The target is peptidase M15A from Bacteroidota, and the chain used here may be a single domain of the protein.

Target sequence: MTANRPLSKNFWLHEMIASQSATRFGFTEQFTPPDDVVRNLEALCKHVLQPLRDAIKSPIAVSSGYRCQRVNALIGGAQRSQHLTGHAADIQDFKHGNEFLFRKIIELKLPFDQIINEFNFDWVHVSYDTKGNRRKITEAYKDPSGMTKYRPFTLPR

Starting binder, a 66-residue minibinder: MERFSRRERERLRRRERFYNILLSLAFRLIQNFGFDPDYVVYYVNPMLRNPKAARSTIRFLLSLLD

Predicted structure:
Amino acid sequence: MTANRPLSKNFWLHEMIASQSATRFGFTEQFTPPDDVVRNLEALCKHVLQPLRDAIKSPIAVSSGYRCQRVNALIGGAQRSQHLTGHAADIQDFKHGNEFLFRKIIELKLPFDQIINEFNFDWVHVSYDTKGNRRKITEAYKDPSGMTKYRPFTLPR
Amino acid sequence: MERFSRRERERLRRRERFYNILLSLAFRLIQNFGFDPDYVVYYVNPMLRNPKAARSTIRFLLSLLD
């Protein structure tokens, strides 16, 4: 297992690689991420999550950071998920709510490659890449057949 | 490859989300405040059996890290 360390003041490696599924099913590669994945997670923490945390002055919960291939496949994640490379995290704000968290990222002009409103703000997905950031603003929803779909999202005033 | 139905994968994803937050909180409480790891795990395990209470418990535990 890779040794735990801070990736920024308030975000630690262990919370960025935690996985109940990996623990339950023995996917041990989850806990030894490649060095480039750790660097991507650190960049995400330093450029996005930490400035956000500093601005809102309350904890941000991370429910998913890096996902190894087996974890991602098990939970139905996209084949080219940004979690596979450590470029993304799923986050929640249990104090102010997730719409507030989503809006704050945009208001603060924090860099991001993609931000996703997941299922009417059930959580927020945010990604960052040192090689380039598209600033895509997206929402995830279920179509009538129950399939997950994505579309551009515009924050209402 | 794993052969779970879509409904089973969605259940696993929801459990993954809540459990991962609780694991991270437990580790942070031990590291930051010297809480006895057995007491932290003792409170976390029952919440995993009662997901309806998990949100308020997560909010409480996060308030200890402010």

The site runs from the target's His14 and Glu15, past Gln20 and Ser63, to Leu74, Ile75, Asp122 and Lys142. The binder lays its first helix along this surface, while its third helix meets the target's Pro59 and Phe94. Every structure described here, and every gain, loss or tie, is a computed estimate and not a measurement.

The first trial changes the binder by Glu10Lys/Glu16Lys/Arg55Lys. Glu10 forms a salt bridge with the target's Lys142, Glu16 hydrogen-bonds to its Ser19, Gln20 and Ser21, and Arg55 rests on its Phe94. The variant is expected to be a far weaker binder, and no reliable pose emerges. Reversing two charges is the likely cause, since lysine can neither pair with Lys142 nor accept hydrogen bonds as glutamate does.

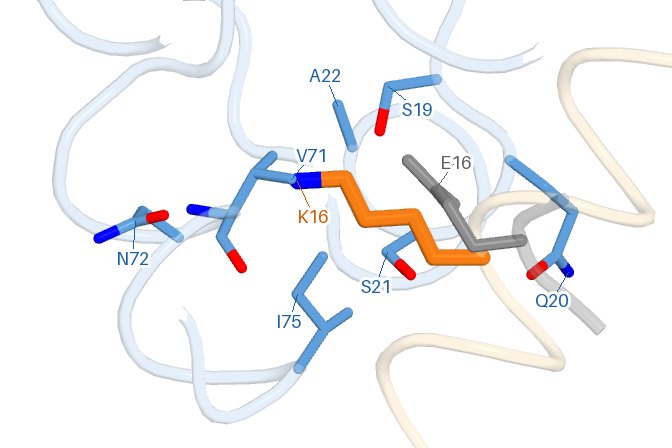
Glu16Lys, overlaid on the earlier pose near the target's Ser19, Gln20 and Ser21, with the old side chain gray, the new one orange and target residues blue. The close-ups each come from a single predicted structure, whose polar contacts are dashed; only those that persist from model to model count as bonds in the text.

The second trial is Gln31Tyr/Pro51Glu/Leu62Gln. Gln31 lies against the target's Trp12, Pro51 has no lasting contact, and Leu62 touches the target's Pro59 and Phe94. This design outperforms the start in silico and becomes the current lead. Gln62 keeps only Pro59, and neither Tyr31 nor Glu51 steadily touches the target. The benefit may be indirect, as the binder's Phe18 now reaches Phe94 and its Arg9 reaches the target's Ile75.

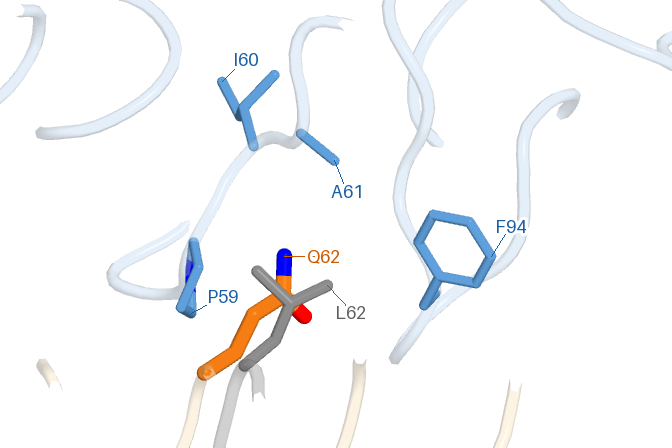
Leu62Gln beside the target's Pro59 and Phe94.

Next comes Glu2Met/Arg15Phe/Gln62Asn. Glu2 makes no regular contact, Arg15 sits near the like charge of the target's Arg24, and Gln62 leans on the target's Pro59. In silico the variant underperforms badly, with no dependable placement. Removing a possible repulsion is evidently not enough. The new hydrophobic groups or the shorter amide could be responsible.

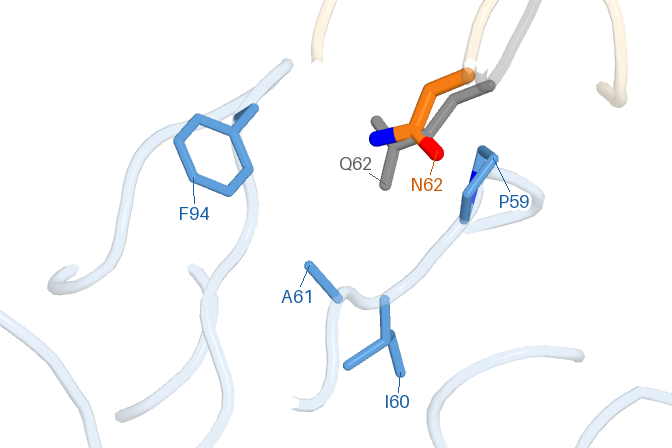
Gln62Asn beside the target's Pro59 and Phe94.

Glu16Tyr/Ile21Asn/Asp66Trp alters three contacting residues. Glu16 hydrogen-bonds to the target's Ser21, Ile21 nestles against its Ala61, Ser63 and Phe94, and Asp66 pairs with its Arg53 and touches its Pro59. A much weaker binder is expected, and the pose is uncertain. Putting an amide on a largely nonpolar patch and trading two acids for rings could each do harm.

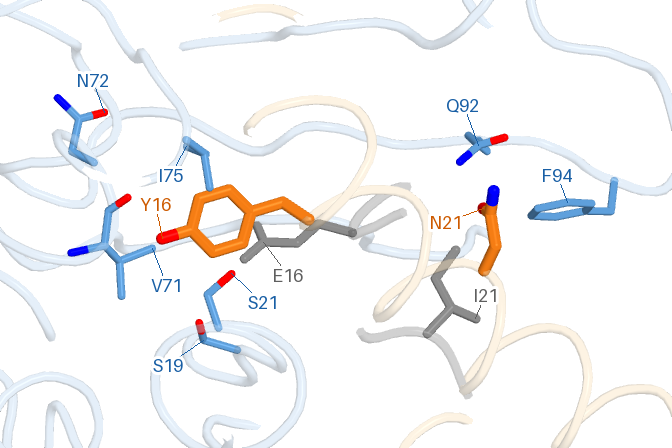
Glu16Tyr/Ile21Asn, overlaid on the earlier pose near the target's Ser21, Ile75 and Phe94.

In Glu16Trp/Phe18Tyr, the binder's Glu16, hydrogen-bonded to the target's Ser21, is replaced along with Phe18, which lies on the target's Phe94. The pair underperforms the current lead by a wide margin in silico, again without a trustworthy pose. A large ring may fit poorly among the polar groups around position 16, although the added hydroxyl at 18 cannot be excluded.

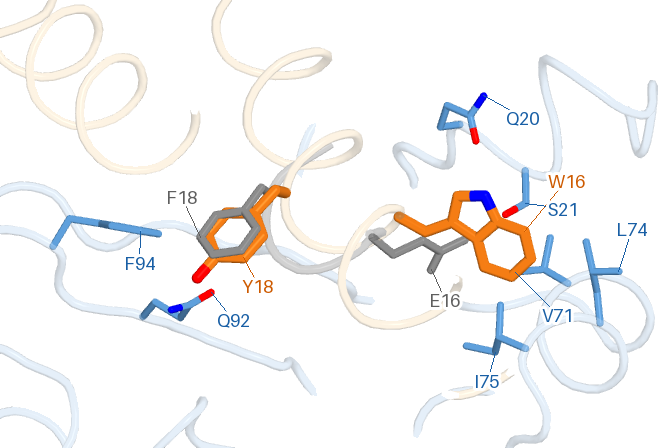
Glu16Trp/Phe18Tyr with the target's Ser21, Ile75 and Phe94.

Tyr19Gln/Phe33Lys replaces two aromatic residues. Tyr19 lies against the target's Gln20, while Phe33 has no steady partner on the target. The result is expected to be a stronger binder and becomes the current lead. Gln19 keeps the Gln20 contact, Lys33 stays off the interface, and the binder's Arg9 gains a hydrogen bond to the backbone of the target's Ala73. A ring thus seems unnecessary at 19, though either change could supply the gain.

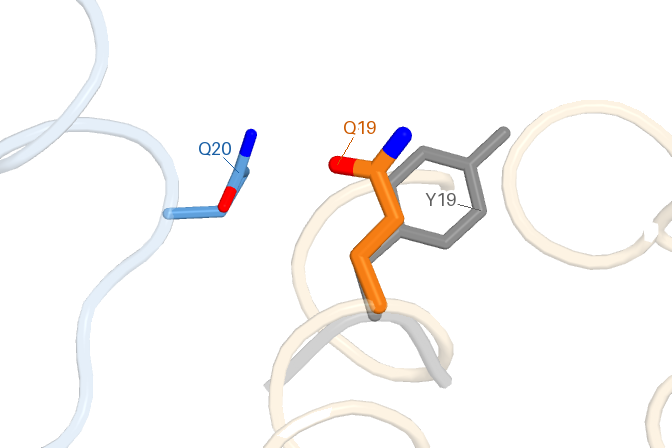
Tyr19Gln beside the target's Gln20.

The seventh trial is Arg13Gln/Arg28Tyr. Arg13 touches the target's Ile75, close to its positively charged Arg67. Arg28 forms a salt bridge with the target's Glu15, hydrogen-bonds to the backbone of its Asn10 and rests on its His14. The variant is expected to bind far more weakly. Gln13 keeps Ile75 and Tyr28 lies on the target's Trp12 and His14, but the salt bridge and backbone bond are gone. Their loss probably outweighs any relief of repulsion at 13.

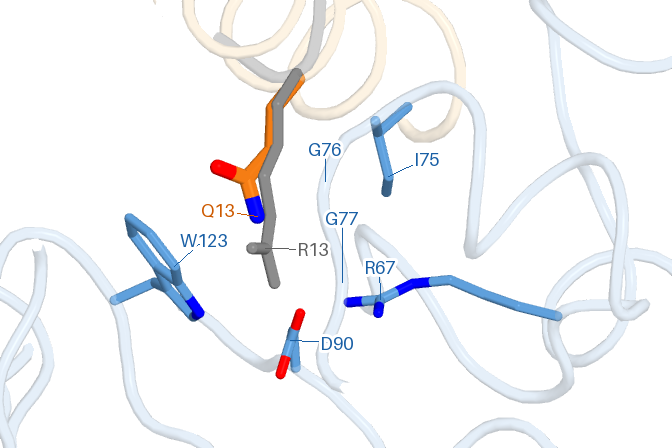
Arg13Gln with the target's Arg67, Ile75 and Trp123.

Asn20Asp changes a single amide, one that touches the target's Ser63 and hydrogen-bonds to the backbone of its Gln20 and Ser63. In silico it underperforms severely, leaving no credible pose. Aspartate has nearly the same shape as asparagine, but it is charged and lacks the NH2 donor. The likely explanation is that this site needs a neutral group able to donate hydrogen bonds to backbone carbonyls.

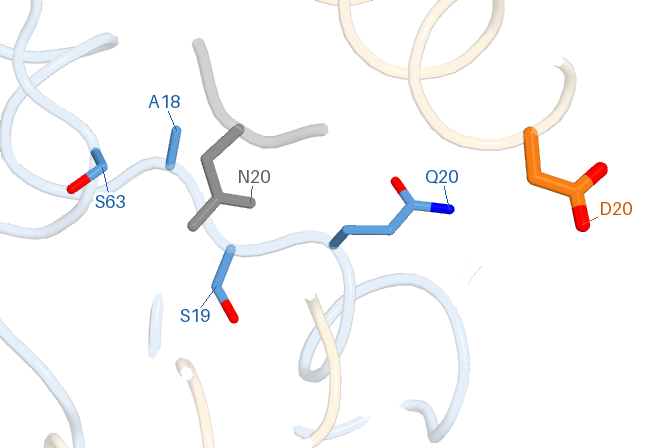
Asn20Asp, overlaid on the earlier pose near the target's Gln20 and Ser63.

Ile21Val removes one carbon from the side chain facing the target's Ala61, Ser63 and Phe94. It outperforms the current lead in silico and takes its place. Valine keeps the same partners. Elsewhere, the binder's Arg14 gains a salt bridge to the target's Asp122, and its Glu16 trades hydrogen bonds with the target's Ser19 and Ser21 for a salt bridge to Arg67. The smaller side chain may let the helix settle into a better position.

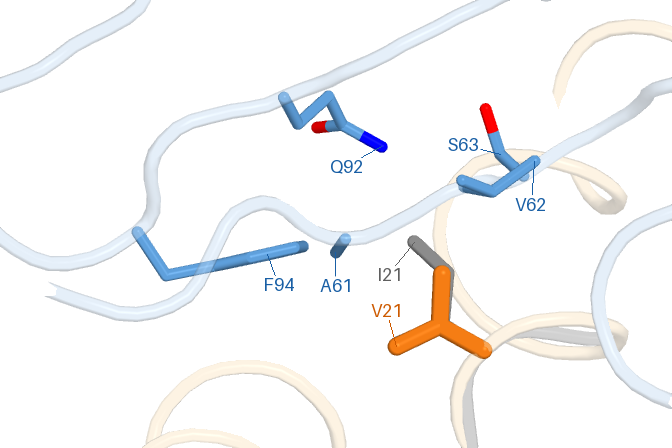
Ile21Val with the target's Ala61, Ser63 and Phe94.

Met1Gln/Arg6Phe alters the binder's N-terminal end. Met1 touches the target's Arg70 and Ala73. Arg6 lies on the target's Met147 and hydrogen-bonds to the backbone of its Gly146, near the like charge of its Lys142. This design is expected to be a weaker binder. Gln1 moves to the target's Phe27 and Phe6 only grazes the target, so the lost contacts probably matter more than the repulsion removed.

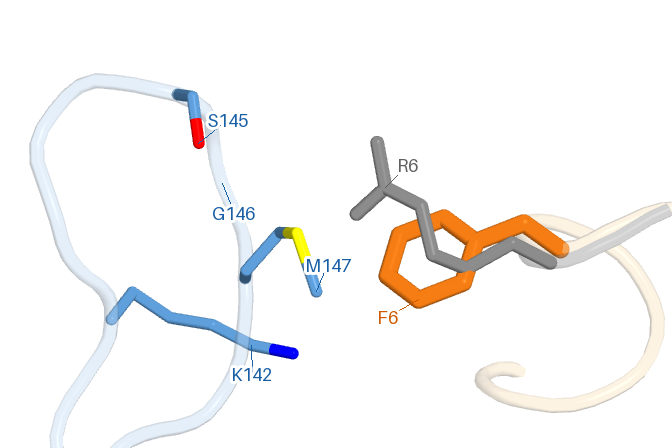
Arg6Phe with the target's Lys142, Gly146 and Met147.

In Leu23Gln/Phe27Val/Asp66Asn, Leu23 starts against the target's Gln20, Phe27 against its His14, and Asp66 just within reach of its Arg53. The combination underperforms heavily in silico. Gln23 makes only glancing contacts, Val27 still meets His14, and Asn66 has no steady partner. The salt bridges from the binder's Arg14 and Glu16 also disappear, suggesting that thinner nonpolar packing may loosen the whole helix.

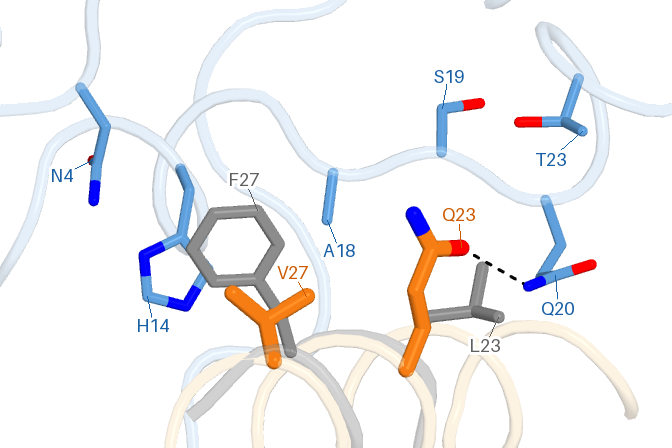
Leu23Gln/Phe27Val with the target's His14 and Gln20.

Glu16Asp/Val21Ile shortens the acid that pairs with the target's Arg67 and restores isoleucine against its Ala61, Ser63 and Phe94. The expectation is a weaker binder. Ile21 has the same partners as valine, while Asp16 bonds to the target's Ser21 instead of Arg67, and the binder's Arg14 loses its salt bridge. This largely reverses what Ile21Val achieved, so the return of isoleucine could explain the decline without any penalty from aspartate.

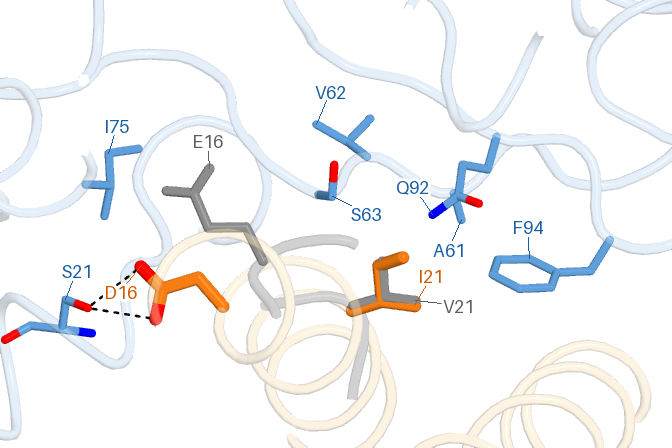
Glu16Asp/Val21Ile with the target's Ser21, Ala61, Ser63 and Phe94.

The thirteenth trial is Arg9Tyr/Arg13Tyr/Ser24Gly. Arg9 lies along the target's Leu74, Ile75 and Gly76 and hydrogen-bonds to the backbone of its Ala73 and Leu74. Arg13 touches the target's Ile75, and Ser24 its Glu15. In silico the variant falls far short of the current lead. Tyr13 adds contacts with the target's Trp123 and Asp90, but Tyr9 loses the backbone bonds and Gly24 loses Glu15. Those losses, and glycine's tendency to destabilize helices, may outweigh the additions.

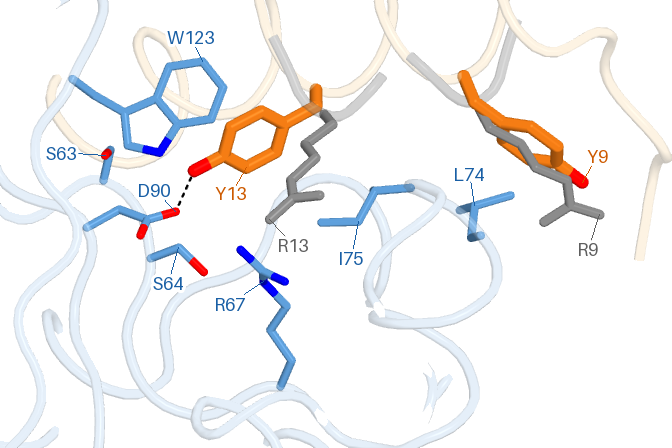
Arg9Tyr/Arg13Tyr with the target's Leu74, Ile75, Asp90 and Trp123.

Leu12Ile/Gln62Glu makes two conservative changes, at residues resting on the target's Leu74 and Pro59, respectively. It underperforms in silico. Both new side chains keep their partners, so the local contacts do not explain the result. The binder's Glu16 does lose its salt bridge to the target's Arg67, which hints at a small shift of the helix.

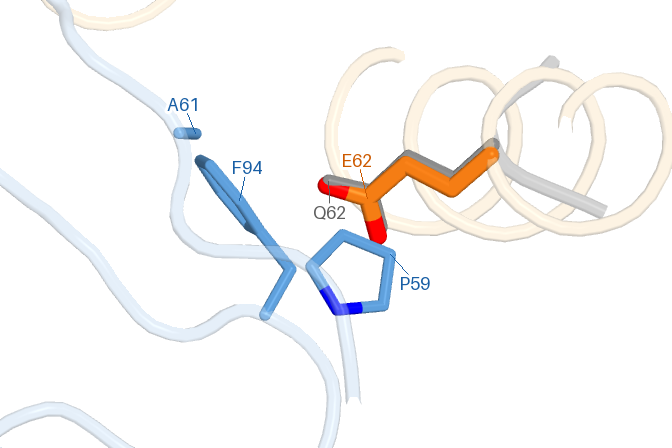
Gln62Glu beside the target's Pro59 and Phe94.

With Phe27Leu/Arg59Leu, the binder gives up a ring that lies on the target's His14 and an arginine that lies along its Phe94 and Lys95. Weaker binding is expected. Leu59 keeps both partners, but Leu27 only brushes His14, and the binder's Val21 loses touch with Phe94. Position 27 may need a broad aromatic face, although neither valine nor leucine is tested there alone.

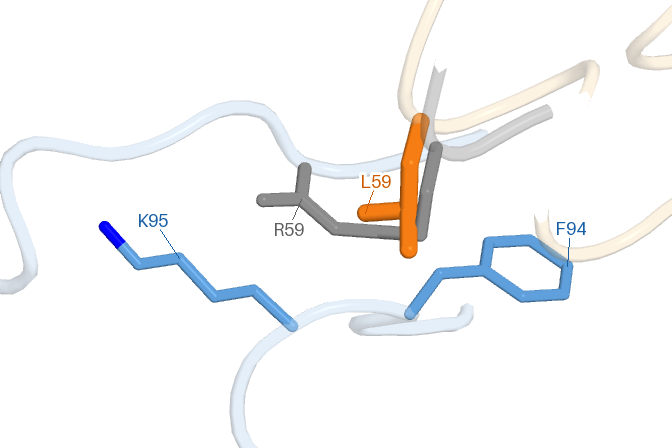
Arg59Leu beside the target's Phe94 and Lys95.

Ile58Phe enlarges a binder side chain that sits against the target's Phe94. It is expected to be a much weaker binder. The new ring still touches Phe94, but on the first helix Arg9 loses its backbone hydrogen bonds and Arg14 its salt bridge to the target's Asp122. Extra bulk here probably displaces the binder enough to disturb distant contacts.

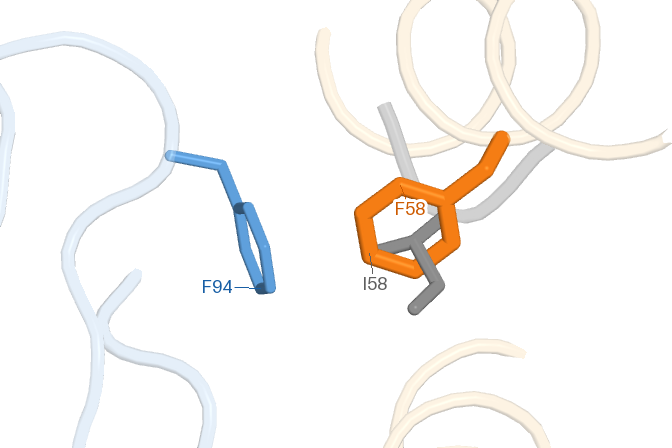
Ile58Phe beside the target's Phe94.

Glu2Gln neutralizes a binder loop residue with no persistent target contact. It performs about as well as the current lead in silico and is not carried forward. Gln2 likewise stays free of the target, so charge here seems to matter little. The binder's Arg28 loses its bond to the backbone of the target's Asn10 without evident cost.

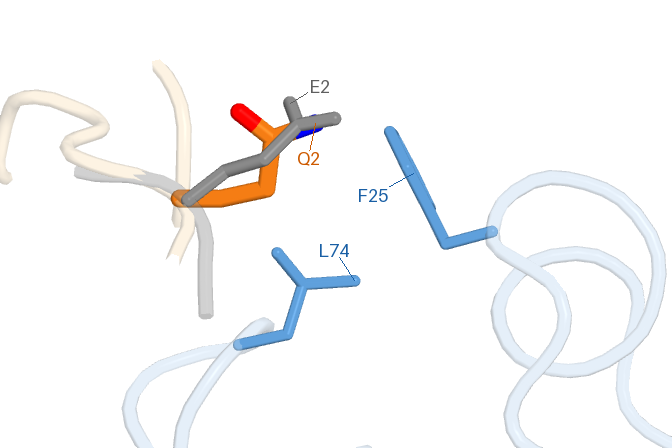
Glu2Gln with the target's Phe25 and Leu74.

Glu10Asn/Arg13Met replaces the acid paired with the target's Lys142 and the arginine that touches its Ile75 near Arg67. The variant underperforms in silico. Asn10 holds Lys142 through a hydrogen bond only, and Met13 touches Ile75 and the target's Trp123, while the binder's Arg9 loses its backbone bonds. The added nonpolar contact apparently fails to repay the weakened polar ones.

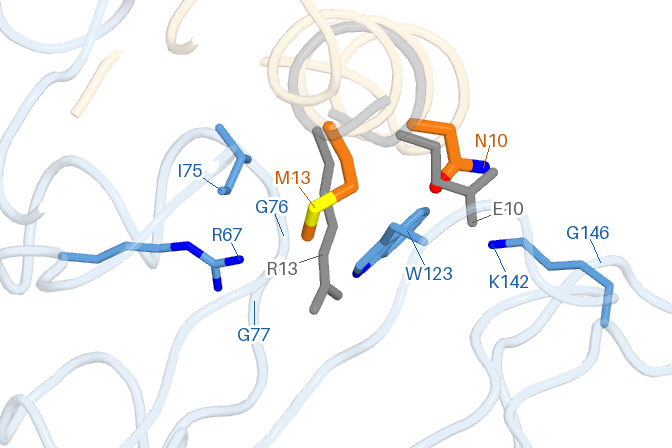
Glu10Asn/Arg13Met with the target's Ile75, Trp123 and Lys142.

The best design overall is the one produced by Ile21Val, which carries Tyr19Gln/Ile21Val/Gln31Tyr/Phe33Lys/Pro51Glu/Leu62Gln. It is expected to be a far stronger binder than the start, and its interface is modelled with confidence.

Final binder: MERFSRRERERLRRRERFQNVLLSLAFRLIYNKGFDPDYVVYYVNPMLRNEKAARSTIRFLQSLLD

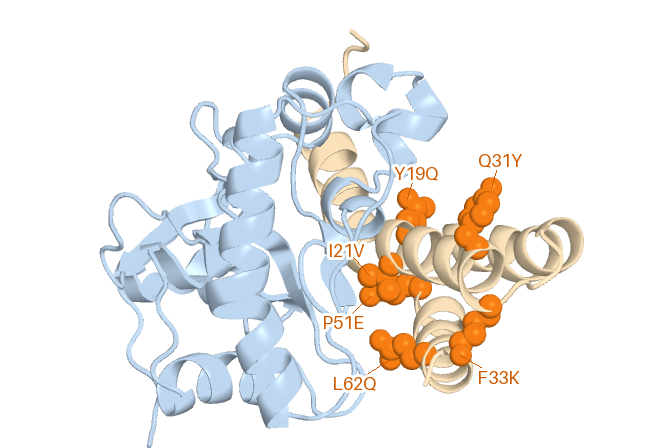
The whole final complex, with the target pale blue, the binder pale orange and side chains that differ from the start as orange spheres.

Against this target, the predictions favor a helix with a compact center and charged anchors along its length. The clearest evidence, from single changes, supports a neutral asparagine at binder position 20 for the target's backbone, a small valine at 21 against the target's Ala61, Ser63 and Phe94, and isoleucine over phenylalanine at 58.

Combined changes give more tentative support to the binder's Glu10, Glu16 and Arg28, which pair with the target's Lys142, Arg67 and Glu15, and to its Arg6 and Arg9, which bond to the target's backbone. The favored pose also pairs the binder's Arg14 and Arg17 with the target's Asp122, sets Leu23 and Phe27 against the target's Gln20 and His14, and accommodates glutamine at binder positions 19 and 62.

The predictions argue against a negative charge at binder position 20, extra bulk at 21 or 58, and probably rings or lysine at 16. They also discourage removing an arginine merely because a like charge is nearby, since every variant that does so at 6, 13 or 15, always alongside other changes, is expected to bind more weakly.